Q: A tryptophan lies among the helices of the site on this target, a DUF2059 domain-containing protein from Janthinobacterium.

Target: MQAGKYYPTTLPALALCVTLACSGGNAMAQAADKAAPQASSAARHGKVKPADTANLVSHLRRVITDETNDTPPRVLNAFVAKYQQRALDAGIDDLDRQTQYVLLALYTSGKAMEQPQFIAMMKNPPASLDAFYDALHALPNTVWEAGPPLWDAQAK

Starting minibinder: LEEEVERIIDEILKEVREENRRVREEAAGGSEEAKKRAYRRVAKAALDFFYLAFVLRRIAKALS

In silico complex, binder last:
Amino acid sequence: MQAGKYYPTTLPALALCVTLACSGGNAMAQAADKAAPQASSAARHGKVKPADTANLVSHLRRVITDETNDTPPRVLNAFVAKYQQRALDAGIDDLDRQTQYVLLALYTSGKAMEQPQFIAMMKNPPASLDAFYDALHALPNTVWEAGPPLWDAQAK
Amino acid sequence: LEEEVERIIDEILKEVREENRRVREEAAGGSEEAKKRAYRRVAKAALDFFYLAFVLRRIAKALS
């Protein structure tokens, strides 16, 4: 099973987090409900603001540094803005769900969003981050493997 | 508590970066099917990290 890594292949760090993070019984229910209503959905209805894209790009660069360093900043910013806007157009108006949406797009050069199973899920996207995350992970491998990451694609 | 959670998140980030580097190296030398599987693994690791960091920060705020 997990011999020297936390998770056998893709999630080595998550087992560590689960053991250390869960210390209060009420936090999970509160987090599931409160995060979604606090997003300024009215202010972000229509168009994604450049500052929100820049903020998301900054977070991405911190976490997936090696991958995003290989992508010219103009290309990365334009890609993130495009898919952040598509998420908003589909009713994903909070930054946390938008991040999940944009990450999937980044890692598949946007091809995941063209897959029938993804399109079907987005007809009524889960309203909470927890449910959205679960829905993404329920998608078949064909969605997750639909295309190469942006930084490995030929179209720069 | 929040400060300790941020330290935990940083430790997890180090592990995610190292695993993703290893998977990228594997993809560079593999077949097309191995590359697709590696890309899927890296994508899931990234989404899982962002989700987990969000959950941890949310829990830390609720408890503090």

How do they meet?

A: All structures and outcomes here are computed, so every statement about binding is a prediction, not a measurement. The binder's second helix runs across target Trp144, Tyr107, Leu103 and Tyr133, while its first helix reaches target Arg62 and Val63.

Q: What does p.Val42Pro do in the binder's second helix?

A: It is predicted to stabilize the complex and becomes the running best. Valine rests against target Tyr107, which proline only grazes. The binder shifts and its Asn20 gains a hydrogen bond to that tyrosine, so the benefit may come from repositioning.

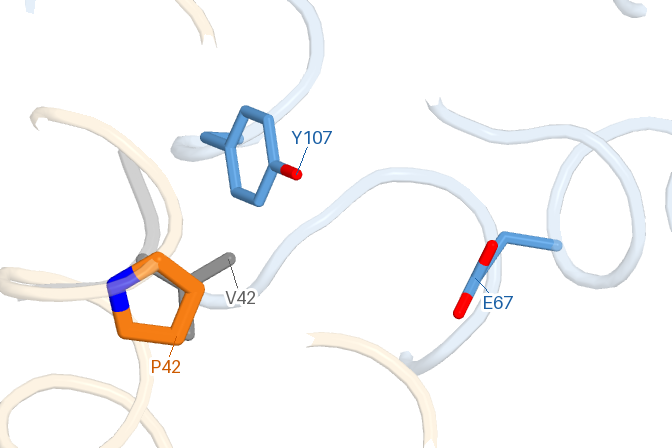
The change p.Val42Pro near target Glu67 and Tyr107, with the old side chain gray, the new orange and target residues blue. These views use one predicted model apiece and draw its polar contacts as dashes; the text counts only contacts that most of the models share.

Q: What about p.Glu19Phe with p.Arg24Lys, in the first helix?

A: The pair comes out far behind in the prediction. Binder position 19 has no lasting contact either way. Lysine keeps arginine's salt bridge to target Asp70 but loses its packing, including against target Glu67 and Trp151. Neither change can be blamed alone.

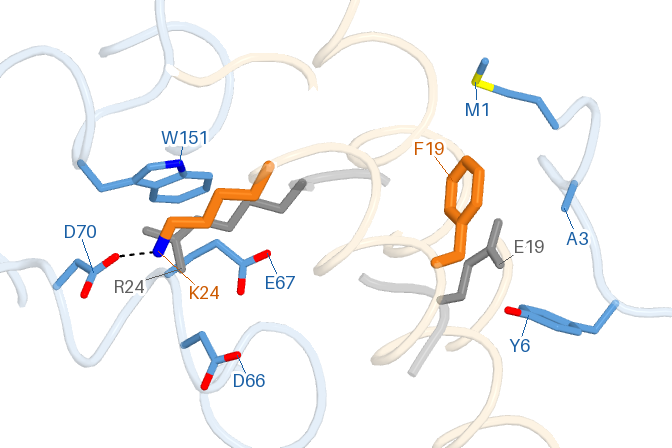
The changes p.Arg24Lys and p.Glu19Phe, with target Tyr6, Glu67, Asp70 and Trp151.

Q: And reversing a second-helix charge with p.Arg41Glu?

A: That is predicted to destabilize the complex greatly. Arginine has no steady partner, and glutamate merely brushes target Tyr7. The binder moves and loses contacts with target Arg62 and Tyr107, suggesting an indirect cost.

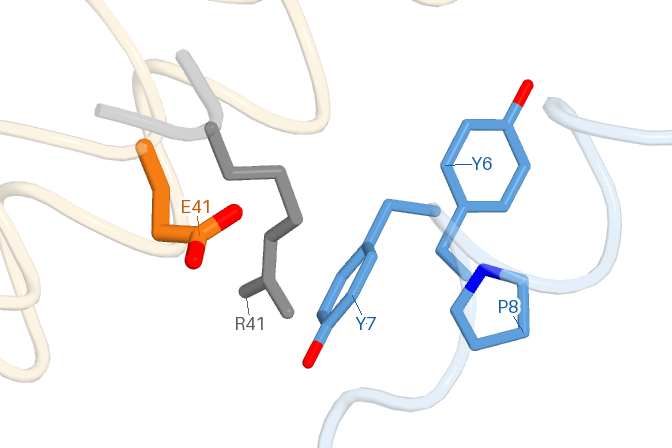
The change p.Arg41Glu beside target Tyr6, Tyr7 and Pro8.

Q: How does p.Lys36Ile fare, earlier in that helix?

A: It falls far behind in the prediction. Isoleucine keeps most of lysine's neighbors but loses target Ala146, while binder Asn20 and Arg24 also shed contacts. The local difference hardly explains so large a drop.

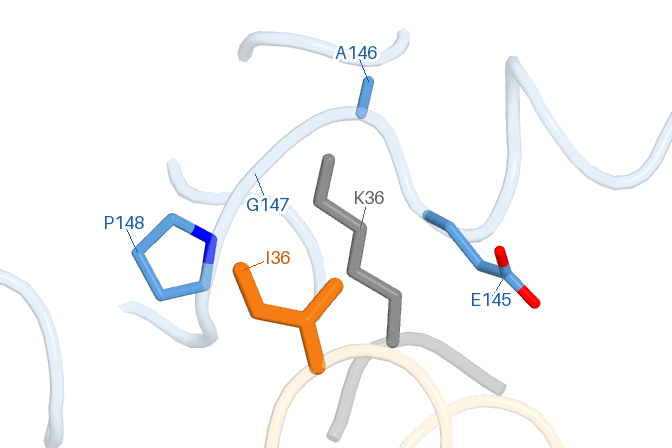
The change p.Lys36Ile beside target Glu145 through Pro148.

Q: What happens with p.Arg41Phe?

A: Strong destabilization is predicted. Like arginine, phenylalanine finds no regular partner, yet the binder shifts and its Asn20 and Arg24 lose contacts. Both replacements suggest that Arg41 supports the binding arrangement indirectly.

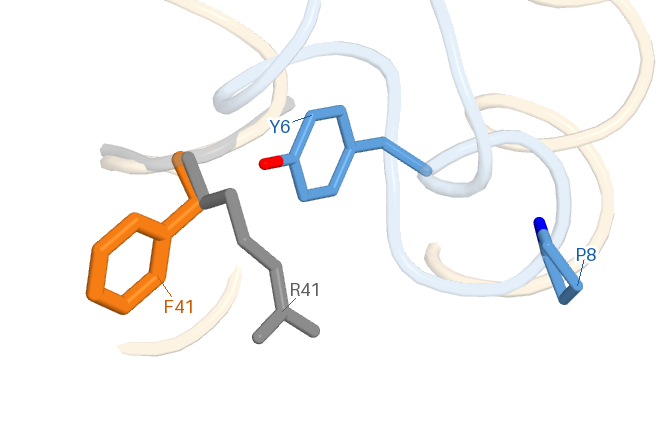
The change p.Arg41Phe near target Tyr6 and Pro8.

Q: And p.Phe54Leu, late in the second helix?

A: It comes out about level in the prediction and is not kept. Leucine still touches target Asp96 but loses target Leu129, a contact that seems dispensable here.

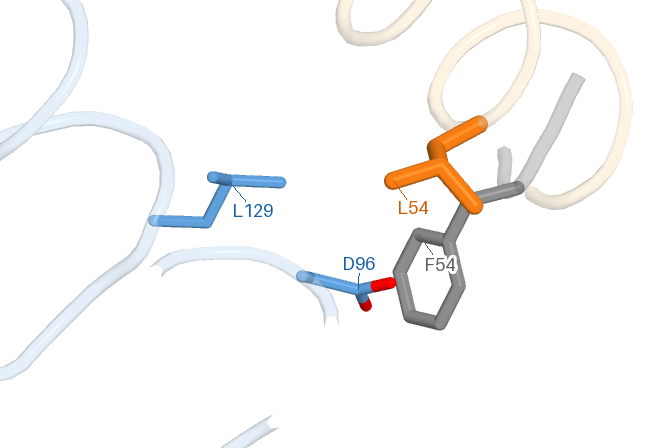
The change p.Phe54Leu with target Asp96 and Leu129.

Q: What does p.Ala46Tyr do in the middle of that helix?

A: It comes out ahead in the prediction, joining Pro42 in the running best. Alanine touches target Leu103 and Tyr107, while tyrosine also reaches target Val63 and Ile64. Bridging these hydrophobic patches probably outweighs losses elsewhere, including the hydrogen bond from binder Asn20.

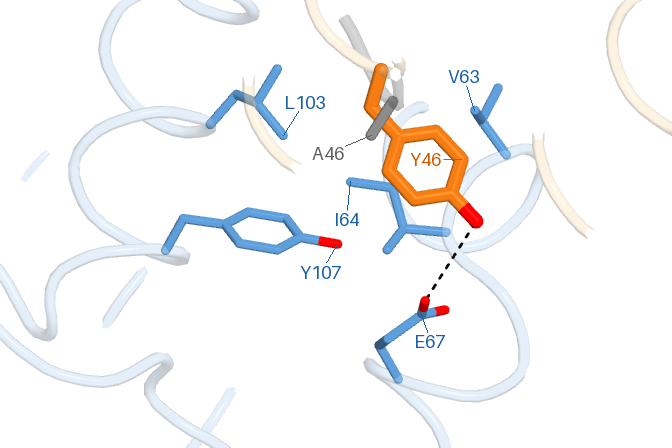
The change p.Ala46Tyr among target Val63, Ile64, Leu103 and Tyr107.

Q: The next round pairs p.Glu6Met with p.Leu47Arg, one in each helix. What follows?

A: The design lands far behind in the prediction, with no reliable placement on the target. Binder Glu6 has no steady contact, whereas Leu47 nestles against target Leu103, Leu136 and Trp144. Burying a charge there is a plausible but unisolated cause.

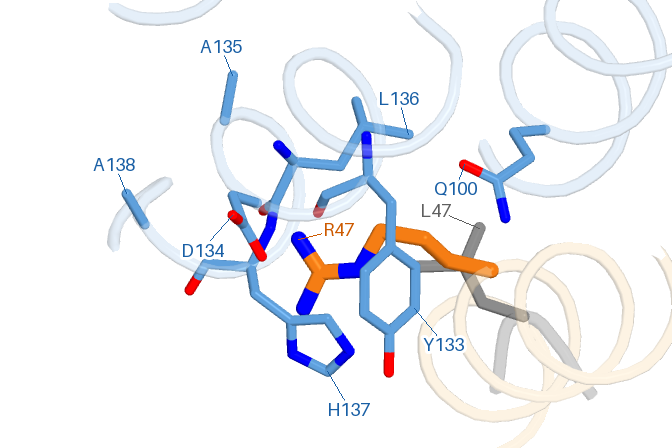
The change p.Leu47Arg, overlaid on the earlier design's pose, near target Gln100, Tyr133 and Leu136.

Q: What about p.Arg40Met with p.Phe54Trp, both in the second helix?

A: Together they are predicted to destabilize the complex. Methionine retains the packing around target Trp144 but cannot form arginine's salt bridge to target Glu145. Tryptophan adds a hydrogen bond to target Asp96. The lost charge pair may matter more.

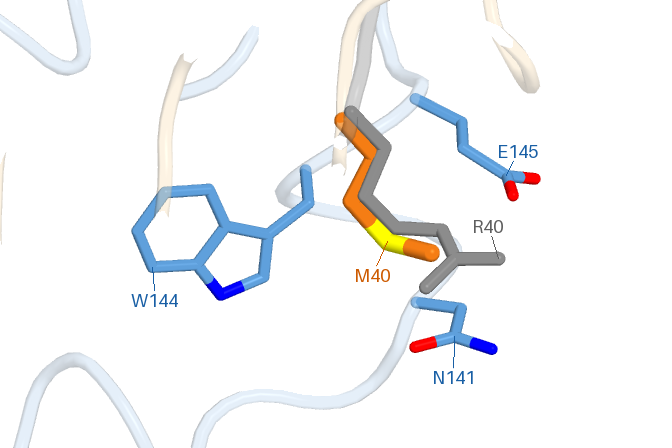
The change p.Arg40Met against target Asn141, Trp144 and Glu145.

Q: And p.Phe50Met with p.Ala62Ser, in the same helix?

A: The prediction puts them far behind. Binder position 62 has no stable contact either way. Methionine gains target Leu103 but gives up the ring's contacts with target His59, Leu60 and Ile64, suggesting that this patch prefers a broad aromatic group.

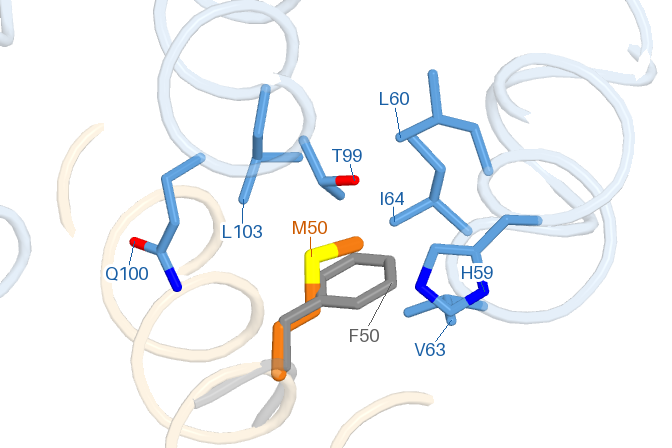
The change p.Phe50Met among target His59, Leu60, Ile64 and Leu103.

Q: Does p.Arg58Lys, near the binder's C-terminus, matter?

A: Predicted stability is about the same, so arginine stays. It only skims target Gly25 and Ala29, and lysine holds no contact, so little seems at stake.

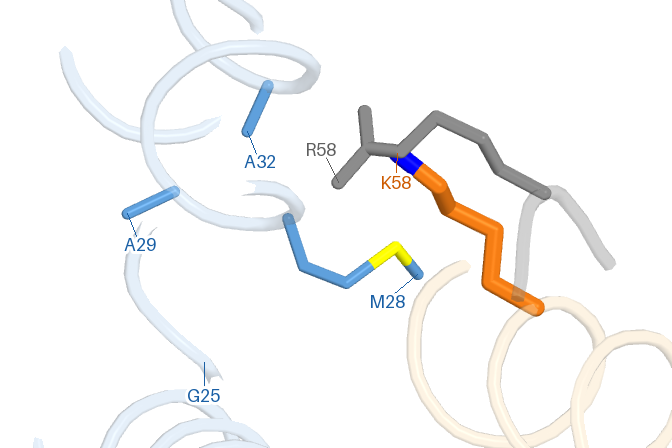
The change p.Arg58Lys near target Gly25 and Ala29.

Q: What if p.Pro42Val restores the starting valine, alongside p.Phe54Tyr?

A: The pair is predicted to stabilize the complex, and both enter the running best. Their target partners are unchanged: Tyr107 for binder position 42, Asp96 and Leu129 for 54. Elsewhere, binder Tyr39 gains target Pro148 and Asp152, and binder Tyr46 gains target Glu67. Valine may suit the helix better once Tyr46 is present, but neither change earns separate credit.

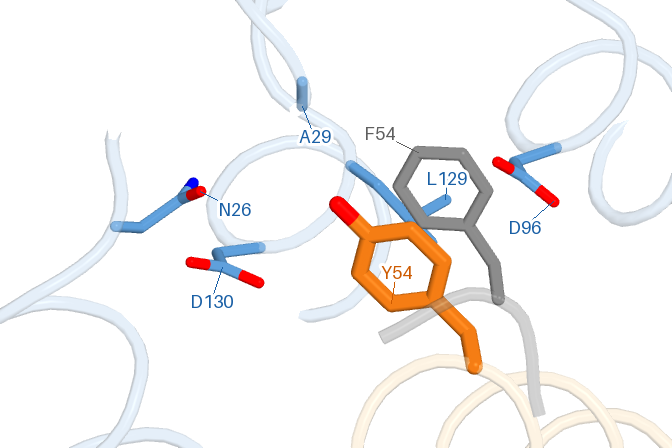
The change p.Phe54Tyr beside target Asp96, Leu129 and Asp130.

Q: How do p.Arg17Gln, in the first helix, and p.Lys36Arg fare?

A: They draw roughly level in the prediction and are not kept. Glutamine retains a hydrogen bond to the backbone of target Val63 but loses those to target Arg62 and Thr65. Binder Arg36 adds one to the backbone of target Glu145 and reaches target Gly147 and Pro148.

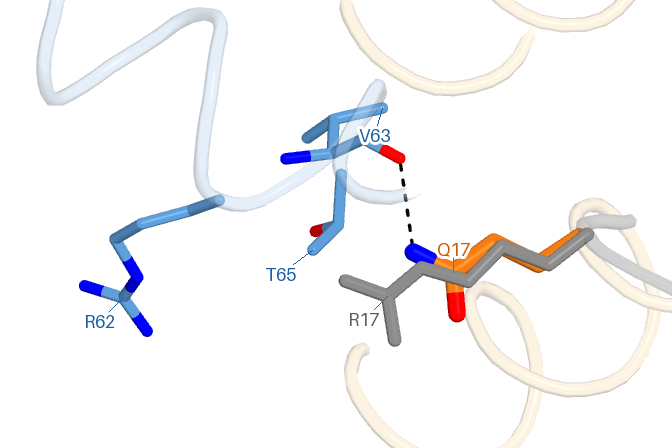
The change p.Arg17Gln with target Arg62, Val63 and Thr65.

Q: What of p.Leu13Val with p.Ala43Ile, one per helix?

A: They come out behind in the prediction. Valine keeps leucine's contact with target Val63. Isoleucine adds target Leu103 and Leu104 to alanine's partners, Tyr107 and Trp144, but the binder shifts and its Arg17, Tyr46 and Leu47 lose contacts. The extra bulk may crowd the interface.

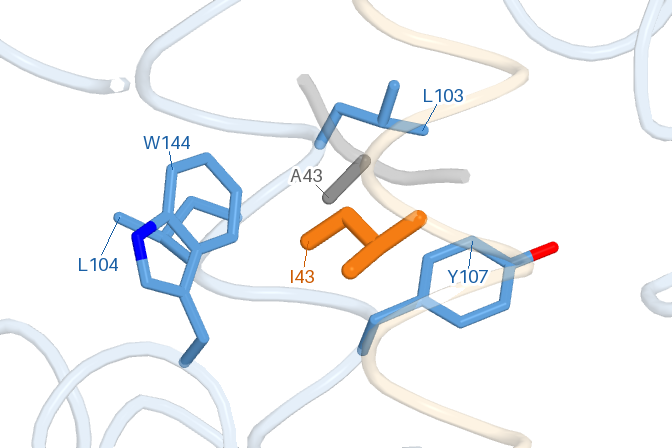
The change p.Ala43Ile among target Leu103, Leu104, Tyr107 and Trp144.

Q: And p.Leu47Asn with p.Tyr51Lys, a helical turn apart?

A: The prediction hardly moves, and the running best stands. Asparagine trades much of leucine's packing for hydrogen bonds to target Gln100 and His137. Lysine loses target Leu129 and replaces tyrosine's hydrogen bond to target Asp130 with a salt bridge. These polar contacts may repay the lost packing.

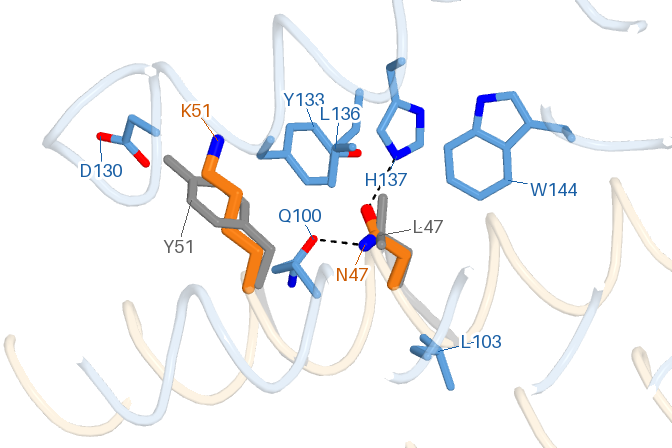
The changes p.Leu47Asn and p.Tyr51Lys with target Gln100, Asp130, Tyr133 and His137.

Q: What does p.Arg17Gln do alone?

A: It is predicted to be about neutral and is not adopted. The hydrogen bonds to target Arg62 and Thr65 disappear again, perhaps offset by a new salt bridge from binder Arg24 to target Asp66.

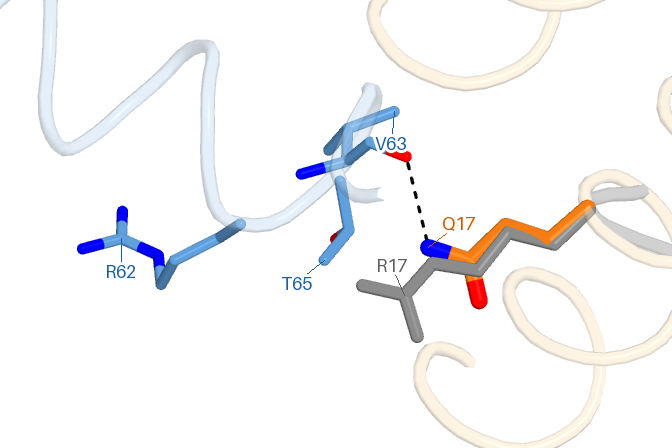
The change p.Arg17Gln near target Arg62, Val63 and Thr65, with the old binder overlaid on the new pose.

Q: And p.Arg58Lys on the current running best?

A: Again the prediction is near a tie, and arginine stays. The binder shifts, but neither side chain engages the target steadily.

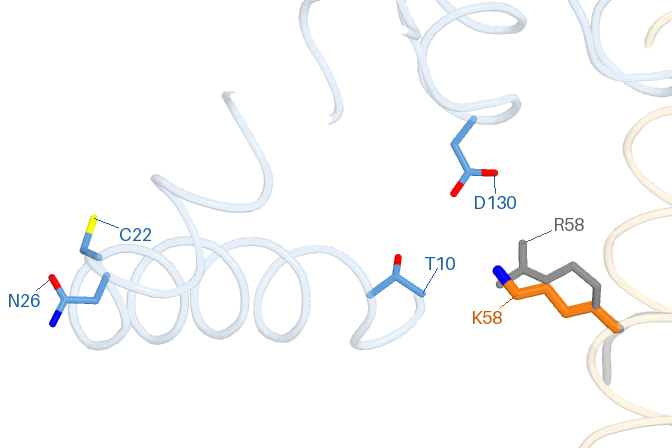
The change p.Arg58Lys with target Cys22, Asn26 and Asp130.

Q: What does p.Tyr39Arg bring to the second helix?

A: Predicted stability is essentially unchanged, so it is left out. Arginine keeps target Pro149 but loses target Pro148 and the hydrogen bond to target Asp152, and binder Tyr46 also loses contacts. The contacts do not explain this tolerance.

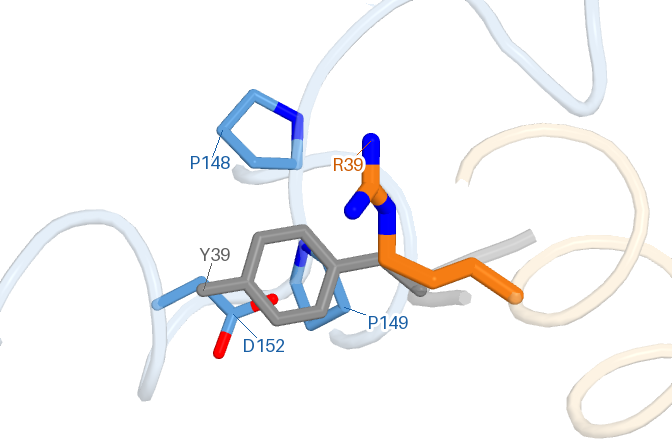
The change p.Tyr39Arg beside target Pro148, Pro149 and Asp152.

Q: How does a round with p.Leu47Gln and p.Tyr51Trp go?

A: It comes out about even in the prediction and is not carried forward. Glutamine loses target Tyr133 and Leu136 but keeps target Leu103 and Trp144, adding a hydrogen bond to the backbone of target Gln100. Tryptophan preserves most of tyrosine's contacts, which may help explain the tie.

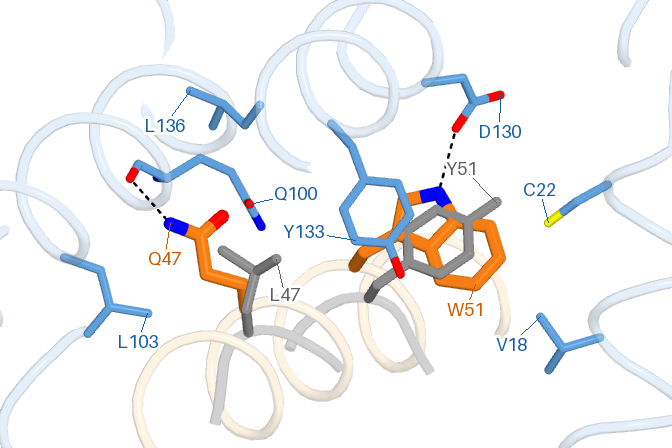
The changes p.Leu47Gln and p.Tyr51Trp with target Gln100, Leu103, Asp130 and Tyr133.

Q: Which design is best overall?

A: The one from round twelve: LEEEVERIIDEILKEVREENRRVREEAAGGSEEAKKRAYRRVAKAYLDFFYLAYVLRRIAKALS

It differs from the start only by p.Ala46Tyr and p.Phe54Tyr, yet comes out far ahead of it in the prediction, with a confidently modelled interface.

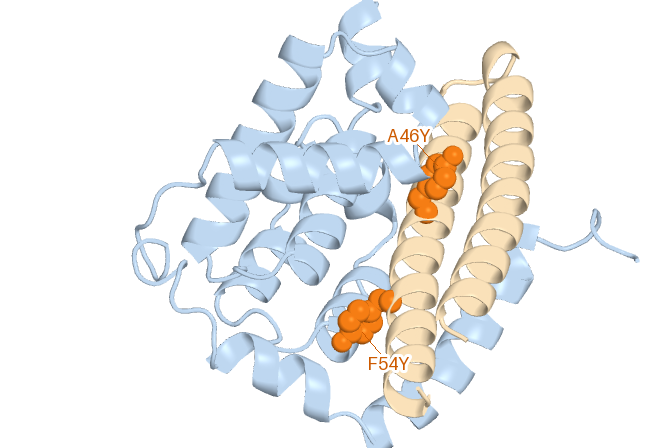
The final complex, with the target pale blue, the binder pale orange, and p.Ala46Tyr and p.Phe54Tyr as orange spheres.

Q: So what does this target want from a binder?

A: The predictions favor an aromatic center, most clearly a tyrosine at binder position 46 spanning target Val63, Ile64, Leu103 and Tyr107. Paired changes suggest, less firmly, keeping binder Phe50 against target Leu60, a small residue at binder position 43 beside target Trp144, and binder Arg40 opposite target Glu145.

Binder positions 47 and 51 accept leucine and tyrosine, or replacements that form polar contacts with target Gln100 and Asp130. Binder positions 17, 39 and 58 tolerate the alternatives tried, and the best design combines Val42 with Tyr54.

The predictions argue against arginine at binder position 47 and the pairing of Phe19 with Lys24, though none of these is isolated. They also disfavor isoleucine at binder position 36 and favor keeping binder Arg41, even though it has no steady contact with the target.